# Shaping an antibody against an HPt domain-containing protein

Our target is an HPt domain-containing protein from Oxalobacteraceae.

Target sequence: MATVQPADQQFFARLAELNEKFAARLPSTMERLAALSQQLERAGEPGFDVAPAAGEVQAMLHTLAGSAATFGFRGLGHHARLLEQRLRVLRAFDVVAATEWQAWRAELDEYVRVAHRDPKSLG

Starting antibody Fv: VH: EVQLVESGGGLVQPGRSLRLSCAASGFTSSRPYMHWARQVPGKGLEWVSGIRRIGGITEYADSVKGRFAMSRDNAKNSLYLEMNSLRTEDTALYYCAKSADDPGSFSSEVMDVWGQGTTVTVSS VL: DIQMTQSPSSLSASVGDRVTITCRASQSVKKYLSWYQQKPGKAPKLLINSASTRQSGVPPWFSGSGSGTDFTLTISSLQPEDFATYYCQQDLSTRWTFGQGTKVEIK

Modelled complex:
Amino acid sequence: MATVQPADQQFFARLAELNEKFAARLPSTMERLAALSQQLERAGEPGFDVAPAAGEVQAMLHTLAGSAATFGFRGLGHHARLLEQRLRVLRAFDVVAATEWQAWRAELDEYVRVAHRDPKSLG
Amino acid sequence: EVQLVESGGGLVQPGRSLRLSCAASGFTSSRPYMHWARQVPGKGLEWVSGIRRIGGITEYADSVKGRFAMSRDNAKNSLYLEMNSLRTEDTALYYCAKSADDPGSFSSEVMDVWGQGTTVTVSS
Amino acid sequence: DIQMTQSPSSLSASVGDRVTITCRASQSVKKYLSWYQQKPGKAPKLLINSASTRQSGVPPWFSGSGSGTDFTLTISSLQPEDFATYYCQQDLSTRWTFGQGTKVEIK
């Protein structure tokens, strides 16, 4: 007859605590992403510097992509990775049309809206 | 100005299939979150399905899940509802609707534009 | 699914009356509740966004309030054009649901 060892019980309690902390921070994370997306409204216009806001968005999407599946938010992480990959492409070119930036922003904005309401709905 | 026009309704026998279309024009942004809703004459509204711009994610009401399939053709600005294994309780006026385009907002994803509807009658 | 229950199912009122319609969710929908008006033979028309925000062009005698599970649509002074059926709808979950509707009839 197998029983759960004390070290295993402590491990699962710690993991549950980390999952709760991750989930509790998601609303504020999505609010920050929404604010950064607004700062990119003029992306693609001559003279507009995307680097500060785009850099922070990329870092936040990277963190979501690397951690969300571990905490039971597989779709949240999957779509964060796709958005990050597309952002890296946009940032790799010297000149990107405003329409390309706004198409990516529209998808980011929907990701943020959905994840803020129900992060499990992304899959 | 956004306009939505449904078509493809008609009279069908139970167990058969029907495809509804929604032609959209006047979008200010591409690929808004789009919906089908329905209403039995003299009765209330029921949300049927939605299709998001991100990942083509679709969601369905329990009453139609597994029988209906929603899709869109972004090149034609058209929305489709494939209705299979139709039942008499699927008889309704079917509306196409669009969520508001309010990026960065955490307001409700309200249906701010509706079509006039197309009637589906499922009867022996 | 989140069930939305409206009260009353119907009511009779006179022009000038204050009309109150309630909507109760089976679990919290936070502020993600909207109100629609539908007149016979017409598509629904959005009135209230996010529990309390009136849409552009909606008369000031419409107001919405509430959060969580209990919501209210108030028509402070009913006008002849306001005789219609009213629906609440939640969009917190991935599967949206409407209330069953409240028909406001002329007395």
């Amino acid at each position: 007859m197998a029983t759960v060892q004390p070290a295993d019980q402590q491990f699962f309690a710690r993991l549950a605590e980390l999952n709760e902390k991750f989930a509790a921070r998601l609303p504020s994370t999505m609010e920050r992403l929404a604010a950064l997306s607004q700062q990119l409204e003029r992306a693609g216009e001559p003279g507009f510097d995307v680097a500060p806001a785009a850099g922070e968005v990329q870092a936040m999407l990277h963190t979501l992509a690397g951690s969300a599946a571990t905490f039971g938010f597989r779709g949240l992480g999957h779509h964060a990775r796709l958005l990050e990959q597309r952002l890296r492409v946009l940032r790799a070119f010297d000149v990107v049309a405003a329409t390309e930036w706004q198409a990516w922003r529209a998808e980011l904005d929907e990701y943020v809206r959905v994840a803020h309401r129900d992060p499990k709905s992304l899959g | 100005e956004v306009q939505l026009v449904e078509s493809g309704g008609g009279l069908v026998q139970p167990g058969r299939s029907l495809r509804l279309s929604c032609a959209a024009s006047g979008f200010t942004s591409s690929r808004p979150y789009m919906h089908w809703a329905r209403q039995v004459p003299g009765k209330g509204l029921e949300w049927v399905s939605g299709i998001r711009r991100i990942g083509g994610i679709t969601e369905y009401a329990d009453s139609v899940k597994g029988r209906f399939a929603m899709s869109r053709d972004n090149a034609k600005n058209s929305l489709y509802l494939e209705m299979n294994s139709l039942r008499t309780e699927d008889t309704a006026l079917y509306y196409c609707a669009k969520s508001a385009d309010d990026p960065g907002s955490f307001s409700s994803e309200v249906m701010d534009v509706w079509g006039q509807g197309t009637t589906v009658t499922v009867s022996s | 699914d989140i069930q939305m229950t409206q009260s009353p199912s119907s009511l009779s009122a006179s022009v000038g009356d204050r009309v109150t319609i309630t909507c109760r969710a089976s679990q919290s929908v936070k502020k993600y509740l909207s109100w629609y008006q539908q007149k016979p033979g017409k598509a629904p028309k959005l009135l209230i966004n996010s529990a309390s925000t009136r849409q552009s062009g909606v008369p000031p005698w419409f107001s919405g309030s509430g959060s969580g599970t209990d919501f209210t649509l108030t028509i402070s002074s009913l006008q002849p054009e306001d005789f219609a059926t009213y629906y609440c709808q939640q969009d917190l979950s991935t599967r949206w649901t409407f209330g069953q509707g409240t028909k406001v009839e002329i007395k």

Every structure and every effect on binding we discuss is a computer prediction, and none has been measured.

## Round 1: H:I54Q and L:D91H

We begin with H:I54Q and L:D91H, where H: and L: mark the antibody's heavy and light chains, each numbered sequentially, and target residues carry no prefix. H:I54, in CDR-H2, rests against E110 and Y111, with a backbone hydrogen bond to E110. L:D91, in CDR-L3, holds R117 through a salt bridge and a backbone hydrogen bond.

The pair is predicted to weaken binding, so the starting design remains our best so far, the incumbent. The variant has no reliable placement on the target. Glutamine makes a greasy contact polar and histidine removes a negative charge beside an arginine, so either could be responsible.

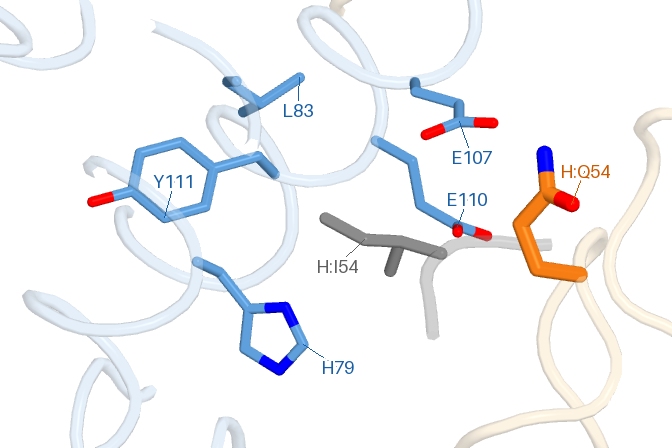
H:I54Q, overlaid on the earlier pose near target H79, E107, E110 and Y111, with the old side chain gray, the new one orange and target residues blue. In every panel, a dashed line is a polar contact in that particular model; only those that persist from model to model count as bonds in the text.

## Round 2: H:R53V and H:S108V

Next come H:R53V and H:S108V. In CDR-H2, H:R53 lies against A106 and E110 and has a backbone hydrogen bond to E110. In CDR-H3, H:S108 only grazes R117.

This variant's predicted binding underperforms the incumbent's, and we keep neither substitution. Its position is too uncertain for us to read contacts. Losing a positive charge near a glutamate might hurt, as might a branched side chain in CDR-H3, but we cannot separate them.

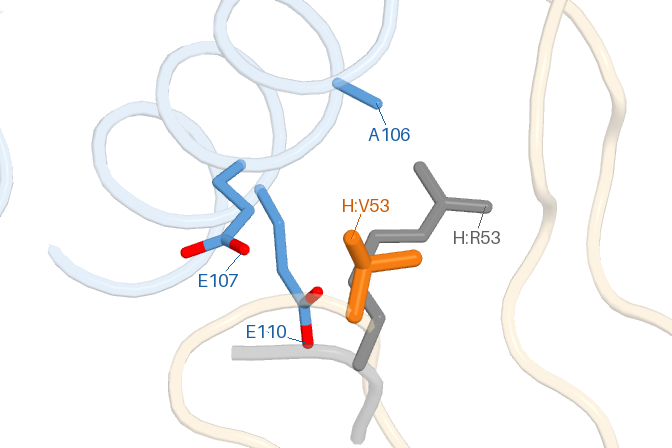
H:R53V beside target A106, E107 and E110.

## Round 3: H:I54F and H:S107D

Now take H:I54F with H:S107D. The isoleucine, remember, sits against E110 and Y111, while H:S107 in CDR-H3 makes a backbone hydrogen bond to R117.

The model has this antibody binding more loosely, and the incumbent stays. No dependable pose emerges. An aspartate near arginine sounds attractive, but it arrives with a rigid ring that may be too bulky for position 54.

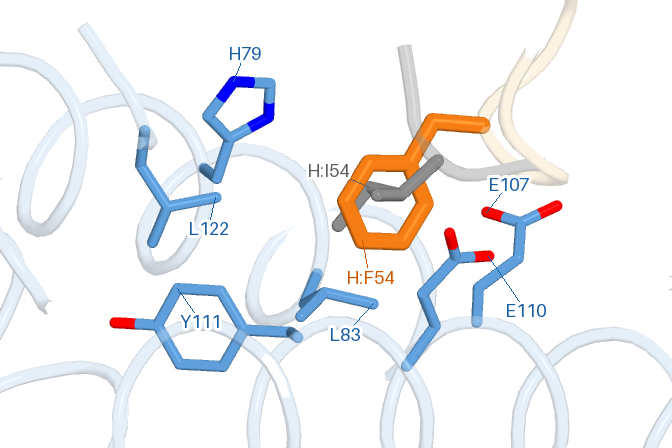
H:I54F with target H79, L83, E107, E110, Y111 and L122.

## Round 4: H:I57Y and L:Y32G

Here the substitutions are H:I57Y and L:Y32G. H:I57, in CDR-H2, touches target L122, and L:Y32, in CDR-L1, leans on R117.

Together they are a predicted setback for binding, and both are dropped. Again the model cannot settle on a pose. Glycine plausibly strips away the aromatic surface that supports R117, and tyrosine may crowd a spot that accommodates isoleucine.

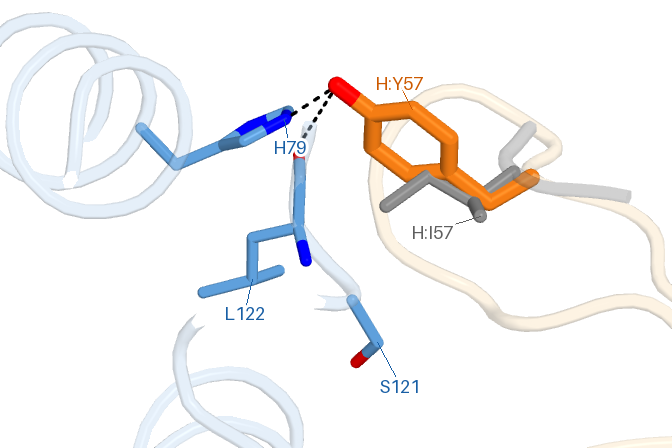
H:I57Y near target H79, S121 and L122.

## Round 5: H:R52P and H:P103M

Consider H:R52P and H:P103M. H:R52 reaches from CDR-H2 to contact E110 and V114, forming a salt bridge with E110. H:P103, in CDR-H3, sits against D109.

These substitutions weaken predicted binding, so we leave them behind. We have no trustworthy complex to inspect, but proline cannot make that salt bridge. Adding a proline to one loop and removing one from another could also reshape both.

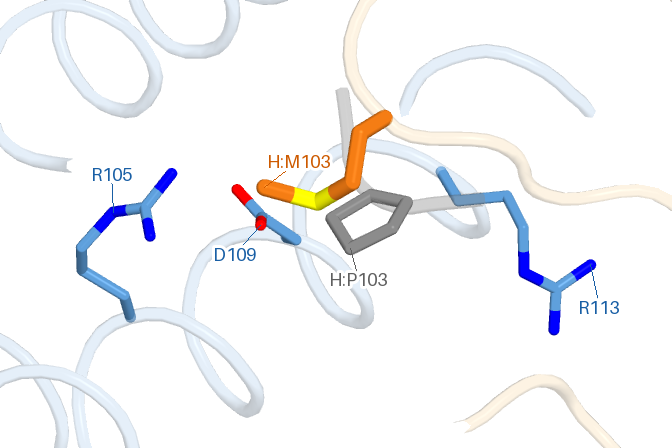
H:P103M beside target R105, D109 and R113.

## Round 6: H:S108T and L:D91S

We turn to H:S108T and L:D91S. Both original residues face R117, the serine brushing it and the aspartate pairing with its charge.

The variant's computed binding falls below the incumbent's, which carries on. Its placement is unresolved. Serine to threonine is a modest change, so the missing negative charge at L:91 is the likelier suspect, though it is not tested alone.

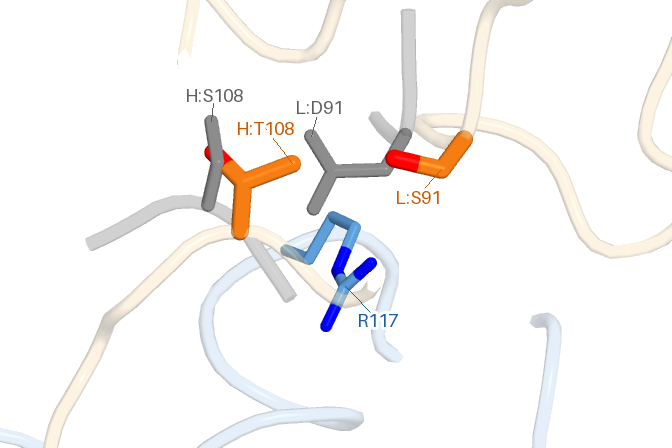
L:D91S and H:S108T around target R117.

## Round 7: H:F106L and L:Y32R

This round combines H:F106L with L:Y32R. The ring of H:F106, in CDR-H3, nestles among E31, A34, V112 and H116, and L:Y32 lies along R117.

We get an antibody predicted to bind more loosely, so the starting design is still the incumbent. Without a credible pose we can only infer why. Leucine may underfill the phenylalanine's site, and the new arginine may repel R117.

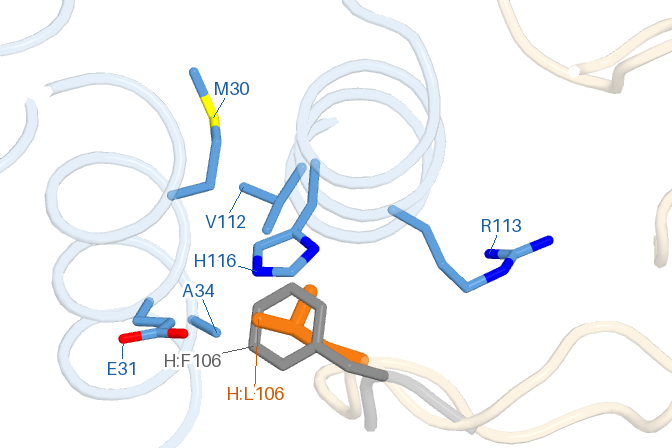
H:F106L among target M30, E31, A34, V112, R113 and H116.

## Round 8: H:R53V and H:I54L

Now we change two neighbours in CDR-H2, with H:R53V and H:I54L. H:R53 touches A106, H:I54 touches Y111, and both lie against E110 and make backbone hydrogen bonds to it.

The pair is a large predicted improvement for binding and gives us a new incumbent. Both residues keep those contacts, and both now reach E107 too. Moderately sized aliphatic side chains probably let the loop lie snugly along this helix, since even glutamates offer a nonpolar stem to rest on.

Notice that H:R53V also appeared in round 2, with a different partner and the opposite result. That suggests the partner matters, but it does not tell us how to divide the credit.

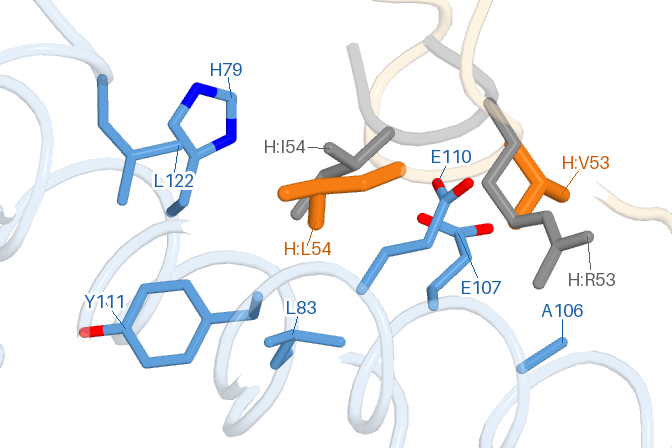
H:I54L and H:R53V with target H79, A106, E107, E110 and Y111.

## Round 9: H:I57N and L:K30E

On that background we try H:I57N and L:K30E. In the incumbent, H:I57 now rests on target H79, while L:K30 in CDR-L1 just skims R117.

The substitutions are predicted to weaken binding sharply, and we discard them. The model loses any clear placement. Asparagine may be too polar for the contact with H79. Glutamate near R117 looks sensible on paper, yet any benefit it brings is not enough.

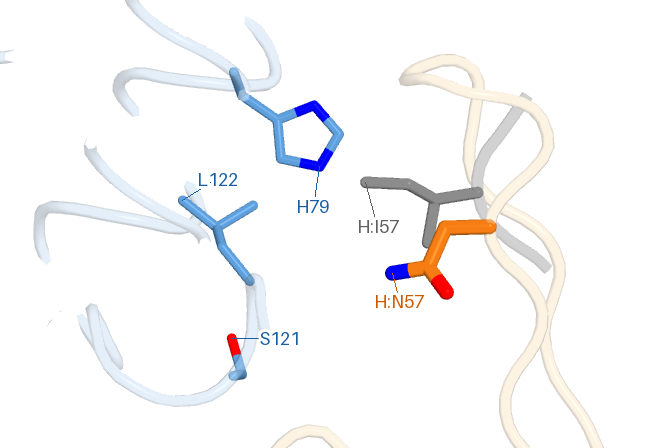
H:I57N near target H79, S121 and L122.

## Round 10: H:F106Y and L:D91W

Next are H:F106Y and L:D91W. The phenylalanine currently contacts E31, A34, V112, R113 and H116, and the aspartate retains its salt bridge and backbone hydrogen bond to R117.

In the prediction, this variant badly underperforms the incumbent, which stands. No pose is convincing. Tryptophan replaces a charge partner with a large ring, and tyrosine's hydroxyl may not suit the phenylalanine's site. Every replacement of L:D91 so far has removed the charge, and each belonged to a losing pair.

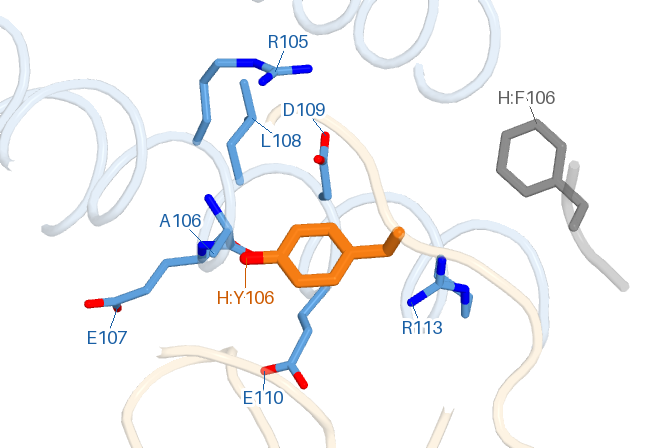
H:F106Y, overlaid on the earlier pose, with the target stretch from R105 to E110 and R113.

## Round 11: H:R31L and H:S107G

Here we have H:R31L and H:S107G. H:R31, in CDR-H1, makes only glancing contact with A103, and H:S107 has its backbone hydrogen bond to R117.

This antibody is predicted to bind more tightly, and it becomes the incumbent. H:L31 has no consistent contact with the target, while H:G107 preserves the bond to R117. Elsewhere, H:D102 loses a backbone hydrogen bond to R113, and H:E109 comes near the similarly charged E110. These contacts do not explain the gain. Glycine may let the loop relax, but that is conjecture.

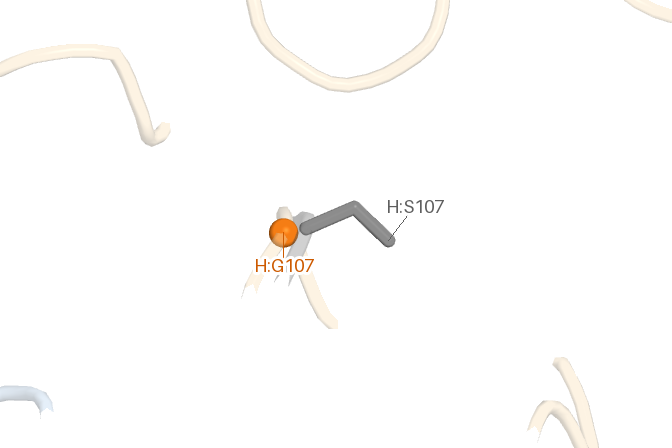
H:S107G, with no target residue near enough to be drawn.

## Round 12: H:P103S and H:G107P

Staying in CDR-H3, we try H:P103S and H:G107P. The proline lightly brushes Q38 and D109, and the glycine bonds to R117 through the backbone.

The combination is a major predicted setback for binding, so the incumbent holds. H:S103 makes no lasting contact, whereas H:P107 keeps the hydrogen bond and also presses against R113. The contacts alone give little reason for such a drop. Relocating a proline changes where the loop can bend, which may be the cost.

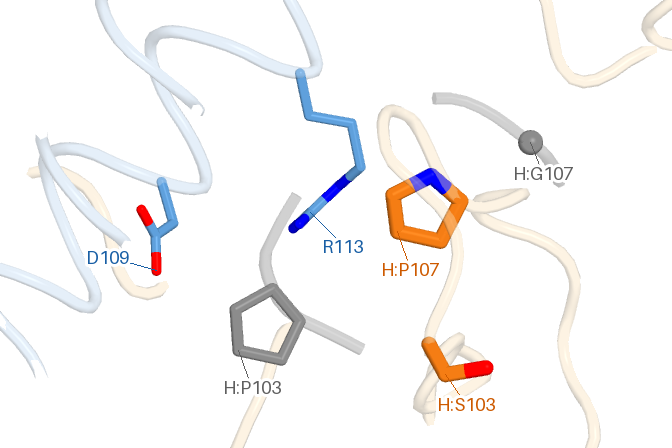
H:G107P and H:P103S beside target D109 and R113.

## Round 13: H:I57L and H:G107E

Now come H:I57L and H:G107E. Going in, H:I57 lies against target H79, and H:G107 has its backbone hydrogen bond to R117.

The pair strengthens predicted binding, and we carry both forward. H:L57 maintains the contact with H79, and at H:E107 the backbone hydrogen bond switches to R113. A negative charge may suit the neighbourhood of R113 and R117, although the glutamate shows no salt bridge. Aspartate here was part of a losing pair in round 3, so acidity is no guarantee, and the leucine could equally be contributing.

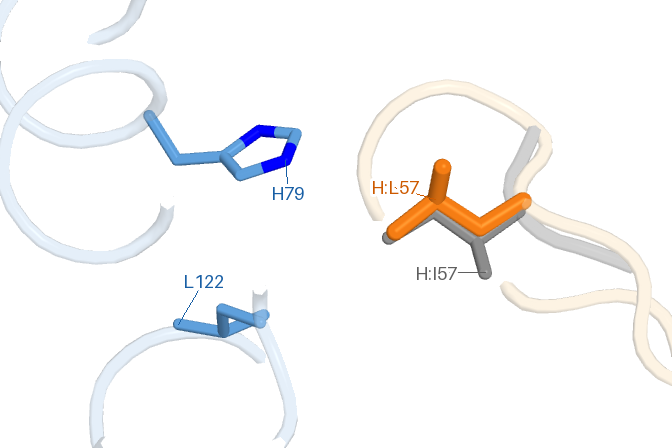
H:I57L near target H79 and L122.

## Round 14: H:V53I and H:G104E

We move to H:V53I and H:G104E. H:V53 contacts A106 and E107, with a backbone hydrogen bond to E110. H:G104, in CDR-H3, sits at the fringe of A34 and Q38.

The variant's modelled binding falls far short of the incumbent's, and neither substitution is kept. Yet H:I53 retains the valine's contacts, H:E104 touches and hydrogen bonds to Q38, and H:L54 reaches target H79. H:R52 even escapes its closeness to the positive R117.

Look, though, at the backbone hydrogen bonds that disappear, from H:G55 to E107 and from H:E107 to R113. The added bulk may nudge both loops out of position.

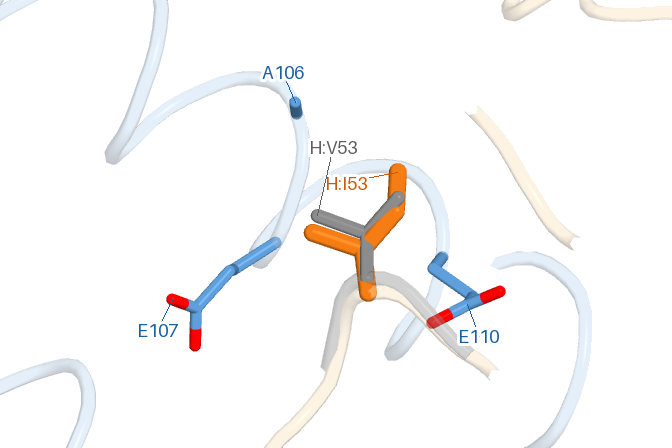
H:V53I beside target A106, E107 and E110.

## Round 15: H:D101Y and H:F106L

Take H:D101Y with H:F106L, both in CDR-H3. H:D101 has no persistent target contact, while H:F106 sits among E31, A34, V112, R113 and H116.

The antibody is expected to bind more loosely, and the incumbent stays. H:Y101 now lies against D109 and R113, H:G104 gains backbone hydrogen bonds to Q38 and D109, and H:R52 is no longer close to R117. However, H:L106 fails to reach V112, H:E107 loses its bond to R113, and H:E109 loses its salt bridge with R117. The new contacts apparently do not repay those losses.

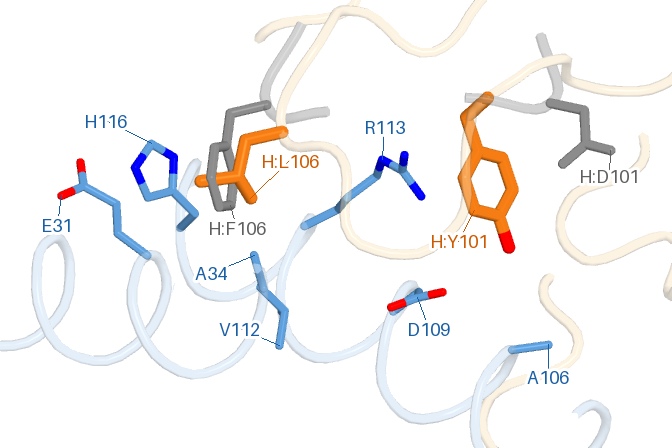
H:F106L and H:D101Y with target E31, A34, D109, V112, R113 and H116.

## The final design

Our best design is the incumbent from round 13, carrying H:R31L, H:R53V, H:I54L, H:I57L and H:S107E with an unchanged light chain. It is predicted to bind far better than the starting antibody, with moderate confidence in the modelled interface.

Final antibody Fv: VH: EVQLVESGGGLVQPGRSLRLSCAASGFTSSLPYMHWARQVPGKGLEWVSGIRVLGGLTEYADSVKGRFAMSRDNAKNSLYLEMNSLRTEDTALYYCAKSADDPGSFESEVMDVWGQGTTVTVSS VL: DIQMTQSPSSLSASVGDRVTITCRASQSVKKYLSWYQQKPGKAPKLLINSASTRQSGVPPWFSGSGSGTDFTLTISSLQPEDFATYYCQQDLSTRWTFGQGTKVEIK

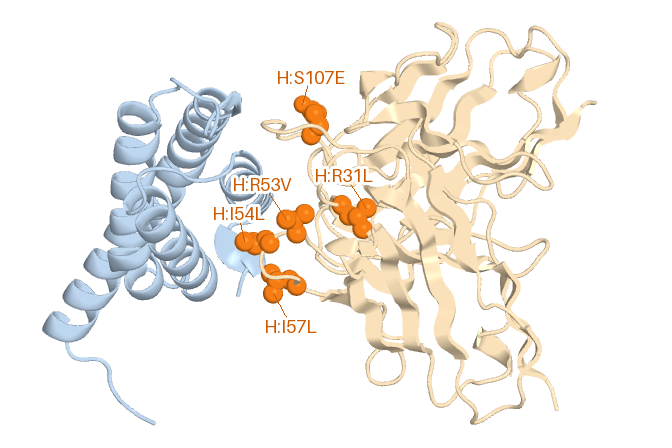
The whole final complex, with the target pale blue, the antibody pale orange and the side chains that differ from the start as orange spheres.

## What this target wants from a binder

The interface centres on the target helix running through A106 to R117. Since substitutions always came in pairs, the preferences at individual positions are inferences.

Around E107, E110, Y111 and H79, the predictions favor moderately sized aliphatic side chains: valine at H:53 and leucine at H:54 and H:57. These accompany backbone hydrogen bonds from CDR-H2 to E107 and E110, and the salt bridge from H:R52 to E110. Between E31, A34, V112 and H116, they favor keeping phenylalanine at H:106.

Around R113 and R117, they favor acidic and aromatic partners. L:D91 and H:E109 form salt bridges with R117, L:Y32 and L:L92 flank it, and L:K30 hydrogen bonds to its backbone. H:E107 and H:S108 hold R113 through backbone hydrogen bonds.

The predictions argue against removing the charge at L:91, putting polar or aromatic residues at H:54 or H:57, replacing H:F106 or L:Y32, and moving prolines within the binding loops. They also disfavor gaining a new contact at the expense of the established hydrogen bonds and salt bridges along that helix.